# A nanobody against a VTC domain, mutation by mutation

Let's begin with a tryptophan. It sits on a helix of our target, a VTC domain-containing protein from the bacterial candidate phyla, and offers a broad aromatic face to an approaching nanobody.

Here is the target: MITLLRKQQRETPLHFRRIELKYVLPTRHVRRFIERIWPYMQPDPYLVSEGTGRTRYPVLSLYFDSMDLHSLYEKDAGMLSRRKLRLRTYASEFSETTASFLEIKRRHDFVVSKDRLSLSVGHLSKKHPMPHLLGHILQRVEAKEEVTAEAQLLRGWYNLQPTALVRYERIPFVGKHDRTFRITFDGDLQGAWRPPLLFGGQPLRSCMNGYCVMELKCNHAIPQWFHDVIQEFALSRTAYSKYAMVVSVLRPTVFGVEQPMDRRWVGFA

And here is our starting nanobody: QLQLVESGGGLVQAGGSMRLSCAASRNYGFEEMGWHRQAPGKQRELVAKIFAGLPDYADSVKGRFTISRDNTKNTVYLQMNSLKVEDTAVYYCAADLWFKDYRYWGQGTQVTVSS

Predicted complex (target, then binder):
């Protein structure tokens, strides 16, 4: 029997802080890139895709933002400054049987901190009205949790609404000698702008055909071998999140309104 | 669309050898190609795969089977040596495109190992 890494429902840390770097990599180069990092990295040994045996899993996120997209533009002012609030699951769809996570991700330069709350969305109907979704989610969790208190405050001050669905397939790698050193390849990026429903039925649209996003996450200094591989592939860092990439492609163009998609976005057609 | 065409199956005596081939009709750049097998009354199981150019094998075939890939012919091979009666199964070729949430399958080829 071939050794299989299986998808596990992980108990995710409620709170962590680390360096995150992102790169846009043509999909046709992913195999060669993996070969170059293979001396230092291994597929995550504790993940197995259920039913397929692959060390790859879907990531589906619903992002909440203000009407003027304060979180998208990463404005430096106010409580929503450099924060992203999202509902995430590690499945192709939200469902009554899969764990979901409400997350607040905070970024300062390359340093990211994240708090998450594990919760169930099983009490929501398949046709639950989206404008009330965040409030309904939060009524089912303890008000004393710091994540809950922060999410309620942001919701009240910015009138956060479901803004975009983002879906991709993640291939996870960890360091052979440091399991906190992670590289992920996020491909088949898809999304929906202002989805009408949380559960199923709506089509997702492709957003970065021919490209994936490679992310480095680490708690320590970045090793020279990584810089060498990045230089070999002539890759440049990107500041843009997958949320921003999805919105830039899918948001309807309107006259006189600033668009996130412009020529400043590196490695993006 | 992408089609996988298998060849090389048949009848062989225990201890013998056999080589399976699987040709893909198009080269999309494959995340993984491999072989699965299904014996009567059992679930389909992974036999061998190449993920990003790196082979991996089921414990039951390790050391006896070798998977290889010819990118110029868009073909994956399974060389099966020291065959045992318990290797009798229908063998299926499988291929995954990068990041796609589905798997392509061949029609299968019967391998029968007689004692």
């Amino acid at each position: 029997m071939i050794t299989l890494l299986r998808k596990q429902q992980r108990e995710t840390p409620l709170h962590f802080r680390r360096i995150e770097l992102k790169y846009v990599l043509p999909t046709r180069h992913v195999r060669r890139f993996i070969e170059r990092i293979w001396p230092y990295m291994q597929p995550d040994p504790y993940l197995v895709s259920e039913g397929t045996g692959r060390t790859r899993y879907p990531v589906l996120s619903l992002y909440f933002d203000s009407m003027d997209l304060h979180s998208l533009y990463e404005k430096d002012a106010g409580m929503l400054s450099r924060r992203k609030l999202r509902l995430r699951t590690y499945a192709s769809e939200f469902s009554e049987t899969t764990a979901s996570f409400l997350e607040i991700k905070r970024r300062h330069d390359f340093v990211v901190s994240k708090d998450r709350l594990s919760l169930s969305v099983g009490h929501l109907s398949k046709k639950h009205p989206m404008p009330h979704l965040l409030g309904h989610i939060l009524q089912r969790v303890e008000a004393k949790e710091e994540v809950t208190a922060e999410a309620q405050l942001l919701r009240g001050w910015y009138n956060l609404q479901p803004t975009a669905l983002v879906r991709y397939e993640r291939i996870p790698f960890v360091g052979k000698h440091d399991r906190t050193f992670r590289i992920t390849f996020d491909g088949d990026l898809q999304g929906a702008w202002r989805p009408p429903l949380l559960f199923g039925g709506q089509p997702l649209r492709s957003c970065m055909n021919g490209y994936c996003v490679m992310e480095l996450k680490c708690n320590h200094a970045i090793p020279q071998w990584f810089h060498d591989v990045i230089q070999e592939f002539a890759l440049s860092r990107t500041a843009y999140s997958k949320y921003a990439m999805v919105v830039s492609v899918l948001r309807p163009t309107v006259f006189g309104v600033e668009q996130p998609m412009d020529r400043r976005w590196v490695g993006f057609a | 669309q992408l089609q996988l065409v298998e060849s090389g199956g048949g009848l062989v005596q225990a201890g013998g050898s056999m080589r399976l081939s699987c040709a893909a009709s198009r080269n999309y750049g494959f995340e993984e190609m491999g072989w699965h097998r299904q014996a009567p009354g059992k679930q389909r199981e992974l036999v061998a795969k190449i993920f990003a150019g790196l082979p991996d094998y089921a414990d039951s075939v390790k050391g006896r089977f070798t998977i290889s890939r010819d990118n110029t012919k868009n073909t994956v091979y399974l060389q099966m040596n020291s065959l045992k009666v318990e290797d009798t199964a229908v063998y299926y070729c499988a291929a995954d495109l990068w990041f796609k949430d589905y798997r392509y399958w061949g029609q299968g080829t019967q391998v029968t190992v007689s004692s």

Nothing here is measured: structures and binding effects alike are computational predictions. Numbering runs sequentially along each chain, without an antibody scheme.

That tryptophan is target W38, and the nanobody's CDR2 rests against it. CDR3 covers a largely hydrophobic patch between helix and strands, while CDR1 reaches target R56. Each design mutates the best nanobody so far, which we call the parent.

## L54V and F99W

In CDR2, L54 leans on target W38. In CDR3, F99 occupies a pocket lined by target T27, E169, I171, F185, G187, D188 and C212. We shrink the first and enlarge the second.

Predicted affinity falls sharply, and we keep the parent. No reliable pose emerges. Tryptophan may overfill the pocket, but we cannot separate the mutations.

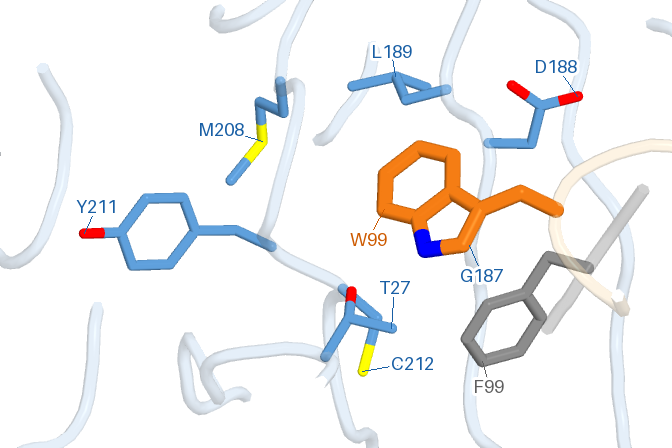
F99W, overlaid on the parent's pose near target T27, G187 and C212, with the old side chain gray, the new one orange and target residues blue. In every panel, a dashed line is a polar contact in that particular model; the description keeps to bonds found in a majority of the models.

## Y57L and F99L

Now the pocket's F99 becomes leucine, as does Y57, a CDR2 residue with no lasting target contact.

The pair is predicted to weaken binding and is dropped. L99 still meets target I171, F185, G187 and C212, but loses T27, E169 and D188. It probably fills the pocket less completely, although Y57L may contribute.

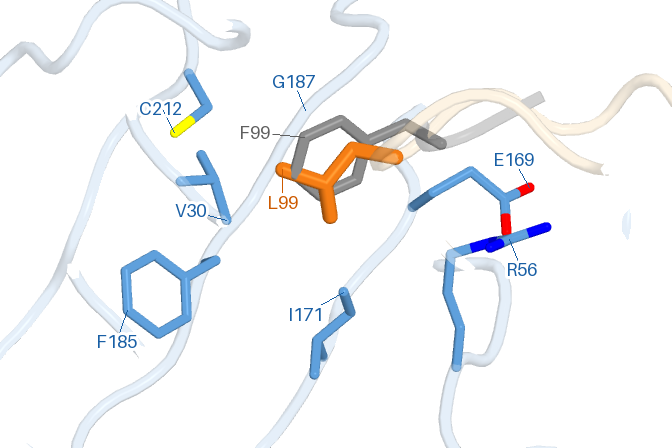
F99L among target I171, F185, G187 and C212.

## L97V

In CDR3, L97 only grazes target R56. We shorten it to valine.

Predicted affinity is essentially unchanged, so the parent stays. Valine brushes the same arginine, suggesting that little depends on the extra carbon.

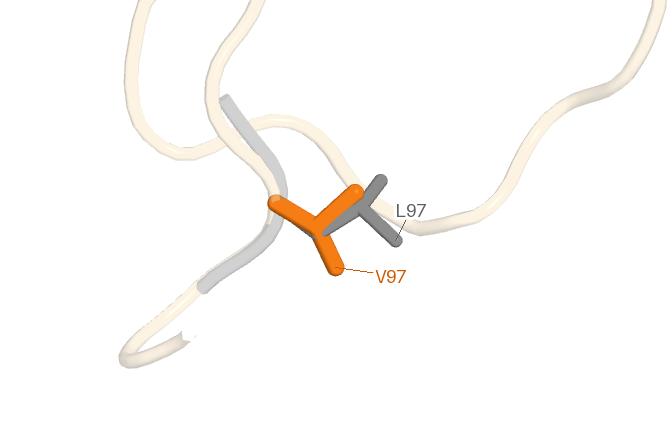
L97V, with no target residue near enough to draw.

## K49D and L54Y

Both mutations lie in CDR2. K49, lightly touching target G53, reverses its charge, and L54, against target W38, turns aromatic.

The result is a large predicted loss, and we keep neither. Without a dependable pose, contacts cannot tell us whether charge or bulk is responsible.

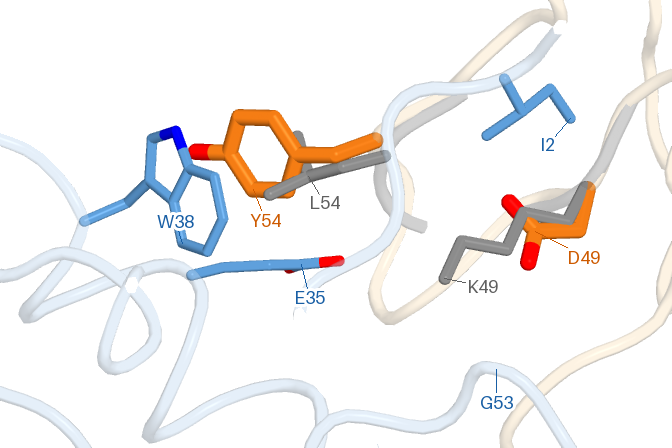
K49D and L54Y, overlaid on the parent's pose near target E35, W38 and G53.

## A52I

A52 in CDR2 rests its methyl group on target I34. What happens with isoleucine?

Predicted affinity rises substantially, and this becomes the parent. I52 reaches both I34 and W38 on the target helix, plausibly filling hydrophobic space that alanine leaves empty. Elsewhere, binder L54 gains target V48 and binder D101 pairs with target R56, while binder D96 loses its salt bridge to target R54.

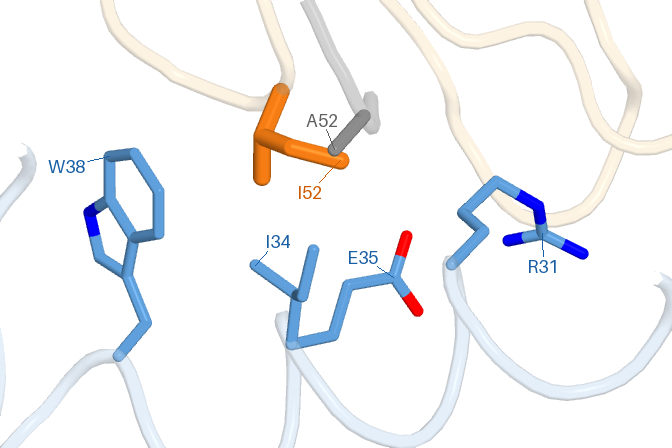
A52I beside target R31, I34, E35 and W38.

## D56T and D101R

Next we replace two binder aspartates. D56 in CDR2 skims target G53, and D101 in CDR3 forms that salt bridge with target R56.

Predicted affinity increases, and both mutations go forward. T56 makes no stable contact here, while R101 hydrogen-bonds to target S92 despite the nearby positive charge of R167. Arginine may suit the neighboring target E169 better than aspartate does, but neither mutation is tested alone.

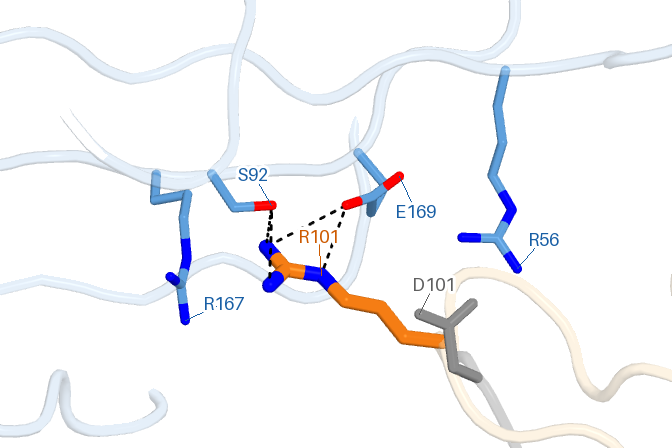
D101R with target R56, S92, R167 and E169.

## F99T and K100Y

We put threonine in place of the pocket's F99, and tyrosine in place of its CDR3 neighbor K100. That lysine makes a salt bridge to target D188 and a backbone hydrogen bond to target R56.

Predicted affinity decreases steeply, so the parent stands. T99 touches only target E169 and D188, and Y100 trades the lysine's polar bonds for packing on target R56. Binder W98 picks up some pocket contacts, apparently too little to compensate.

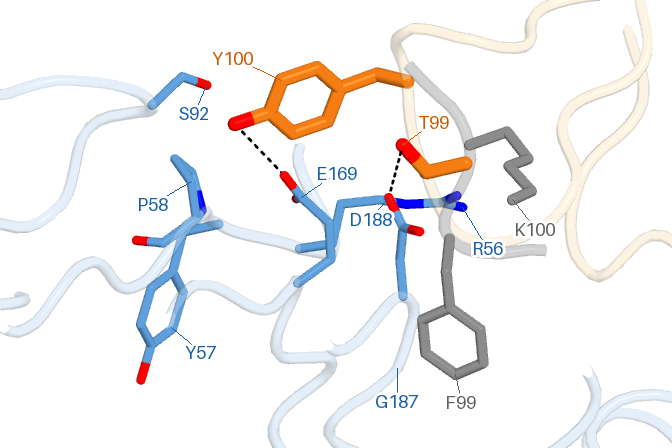
F99T and K100Y near target R56, E169, G187 and D188.

## I52Y and G53L

Here we enlarge two CDR2 residues. I52 lies against target R31, I34 and W38, and binder G53 just brushes W38.

This is predicted to weaken binding greatly, and we set it aside. Yet Y52 keeps those partners and adds target E35, while L53 settles on W38. These contacts don't explain the loss; crowding or the sacrifice of glycine's flexibility might.

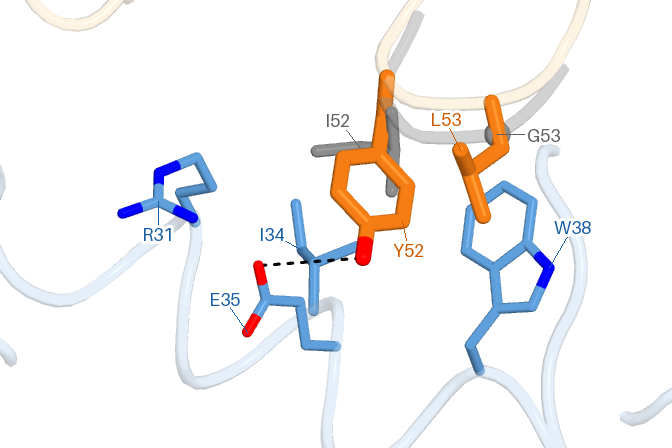
I52Y and G53L against target R31, I34, E35 and W38.

## F99Y

This mutation adds just a hydroxyl to binder F99, whose pocket partners include target F185 and C212.

The predicted loss is large, and phenylalanine stays. Y99 hydrogen-bonds to the backbone of F185 but no longer packs against that residue or C212. The new bond probably fails to repay the cost of burying a polar group and disturbing the fit.

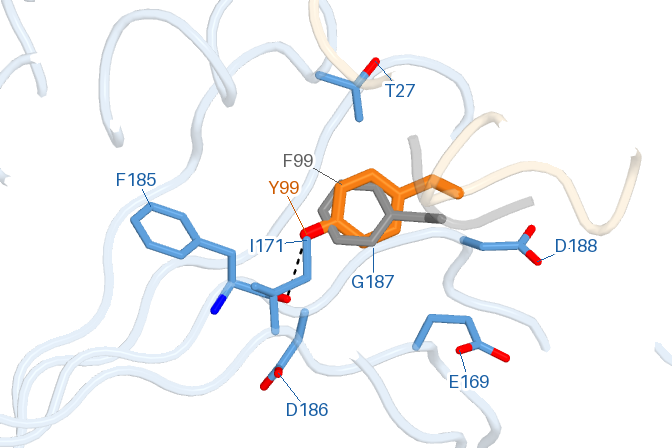
F99Y among target T27, I171, F185 and G187.

## F99N and R101E

In CDR3, the pocket's F99 becomes asparagine, and R101, hydrogen-bonded to target S92, becomes glutamate.

Predicted affinity falls far below that of the parent, which we retain. There is no trustworthy pose to inspect. Losing the hydrophobic ring is a likely cause, though the charge reversal could matter too.

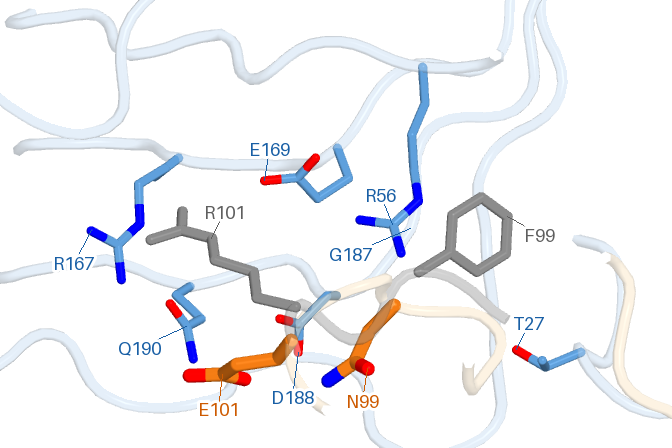
F99N and R101E, overlaid on the parent's pose near target R167, E169 and D188.

## G29D and P55K

Neither G29 in CDR1 nor P55 in CDR2 touches the target consistently. We give each a charge.

This brings a predicted gain, and we have a new parent. D29 lies against target R31 and forms a salt bridge, while K55 finds no steady partner. Binder F99 also gains target V30. The new charge pair is the likeliest explanation, but replacing proline could also affect the loop.

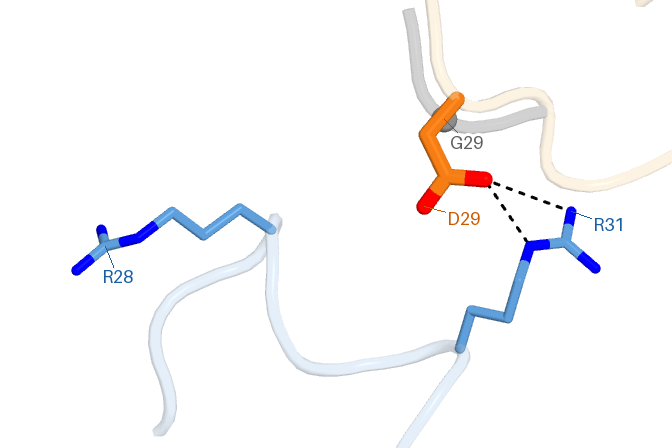
G29D beside target R28 and R31.

## F51W and F99H

Now we exchange two rings. F51 in CDR2 contacts target P43, T55 and F173, while binder F99 fills its pocket and makes a backbone hydrogen bond to target R56.

Predicted affinity decreases sharply, and both mutations are discarded. W51 adds target W38 and I171 and a hydrogen bond to T55. H99 bonds to the backbone of target G187 but loses much of the pocket packing. Its smaller, more polar ring may be the problem, though W51 could share the blame.

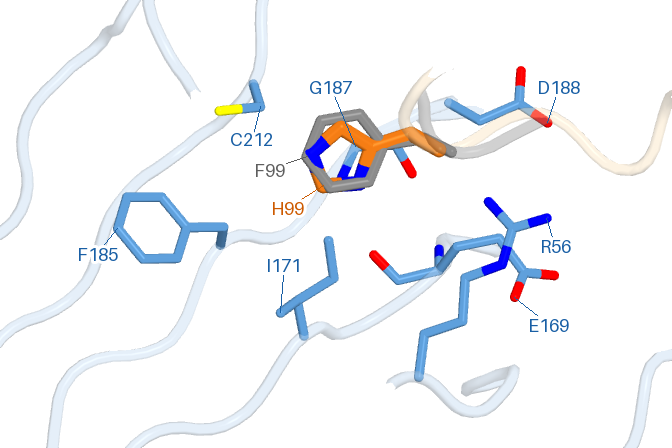
F99H among target I171, F185, G187 and C212.

## E32S and Y102E

E32 in CDR1, which grazes target G53 and T55, becomes serine. Y102 in CDR3, with no regular partner, becomes glutamate.

Predicted affinity holds about level, and we stay with the parent. Neither new residue makes a lasting contact, consistent with peripheral roles.

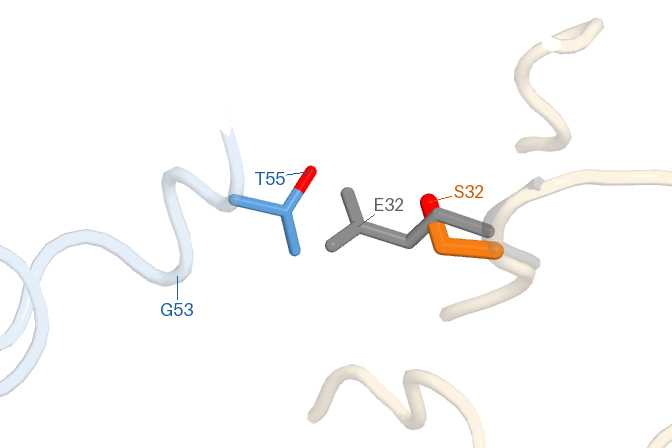
E32S near target G53 and T55.

## E31D and F51G

In CDR1, E31 touches target I171 and forms a salt bridge with target R56. We shorten it, and also remove the binder's F51 ring from target P43, T55 and F173.

We see a large predicted loss and keep neither. D31 preserves the salt bridge but loses its packing, and G51 scarcely reaches target T55. Binder I52 also loses target R31 and W38. A gap left by the ring seems likely, although the shorter acid may contribute.

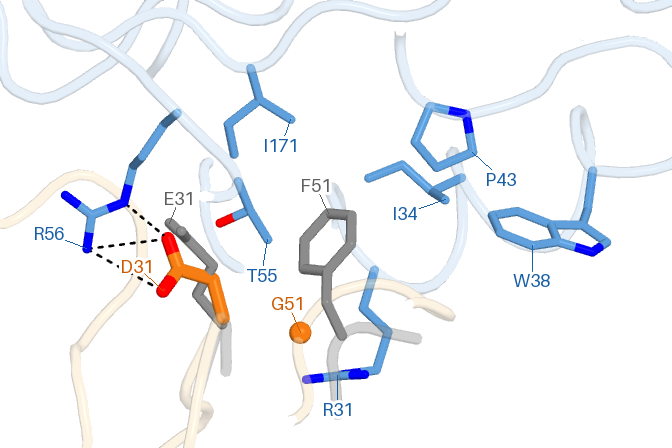
E31D and F51G with target W38, P43, T55, R56 and I171.

## W98T

W98 in CDR3 spreads across target T27, V30, R31, I34 and I171. We substitute threonine.

Predicted affinity falls, so tryptophan remains. T98 retains only target T27 and V30, presumably being too small to span helix and strand.

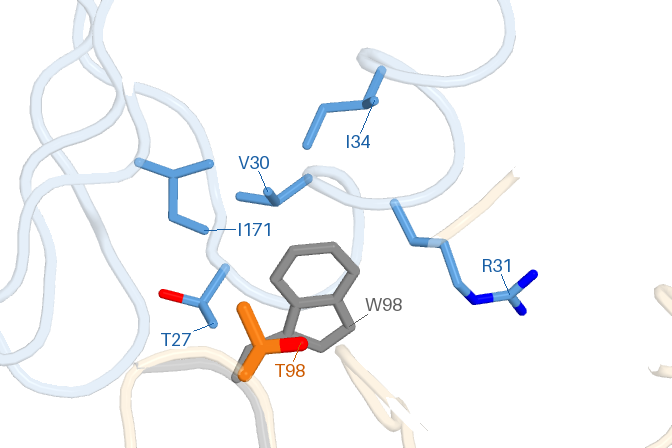
W98T beside target T27, V30, R31, I34 and I171.

## E31Q and E32K

Back in CDR1, we neutralize E31, the partner of target R56, and reverse the charge of E32, near target G53 and T55.

Together they are predicted to weaken binding severely, and the parent is unchanged. No convincing pose forms. A more positive loop may sit poorly beside the target's arginine, but we cannot single out either mutation.

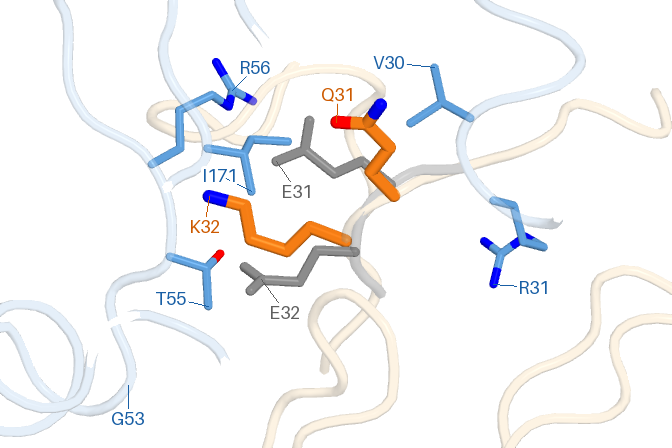
E31Q and E32K, overlaid on the parent's pose near target G53, T55 and R56.

## D96E

D96 in CDR3 makes only glancing contact with target R56. We lengthen it by one carbon.

Predicted affinity stays about the same, and we keep aspartate. E96 does form a salt bridge with that arginine, perhaps offset by the cost of shedding water and ordering a longer side chain.

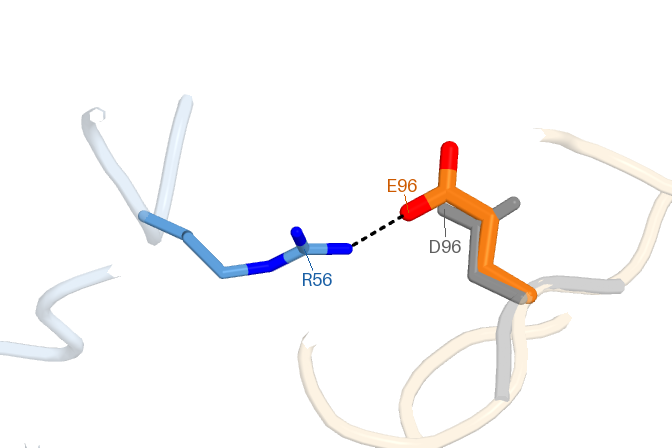
D96E beside target R56.

## What this target wants

The best design carries G29D, A52I, P55K, D56T and D101R. Its interface is confidently modelled, and its predicted affinity is far above that of the start.

Here is its sequence: QLQLVESGGGLVQAGGSMRLSCAASRNYDFEEMGWHRQAPGKQRELVAKIFIGLKTYADSVKGRFTISRDNTKNTVYLQMNSLKVEDTAVYYCAADLWFKRYRYWGQGTQVTVSS

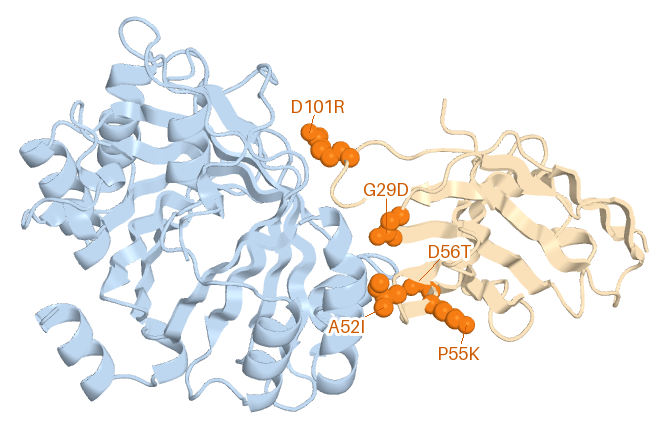
The final complex, with the target pale blue, the binder pale orange and side chains that differ from the start as orange spheres.

So what do the predictions favor? First, a closely fitted hydrophobic center. That means phenylalanine at binder position 99, in the pocket around target I171, F185 and C212, with a broad tryptophan at 98. In CDR2, it means isoleucine at 52 against target I34 and W38, the only gain traced to a single mutation, with F51 and L54 alongside.

Second, they favor complementary charges around that center. Binder D29 and E31 meet target R31 and R56, and in the final model binder K100 and R101 meet target D188 and E169. This evidence comes from paired mutations, so it is less direct.

Finally, they argue against smaller, larger or more polar replacements for F99, against stripping away the rings at 51 or 98, against enlarging 52 and 53 together, and against turning the acidic pair at 31 and 32 positive. An added contact is not enough: the favored side chains match both the size and the polarity of the surface they meet.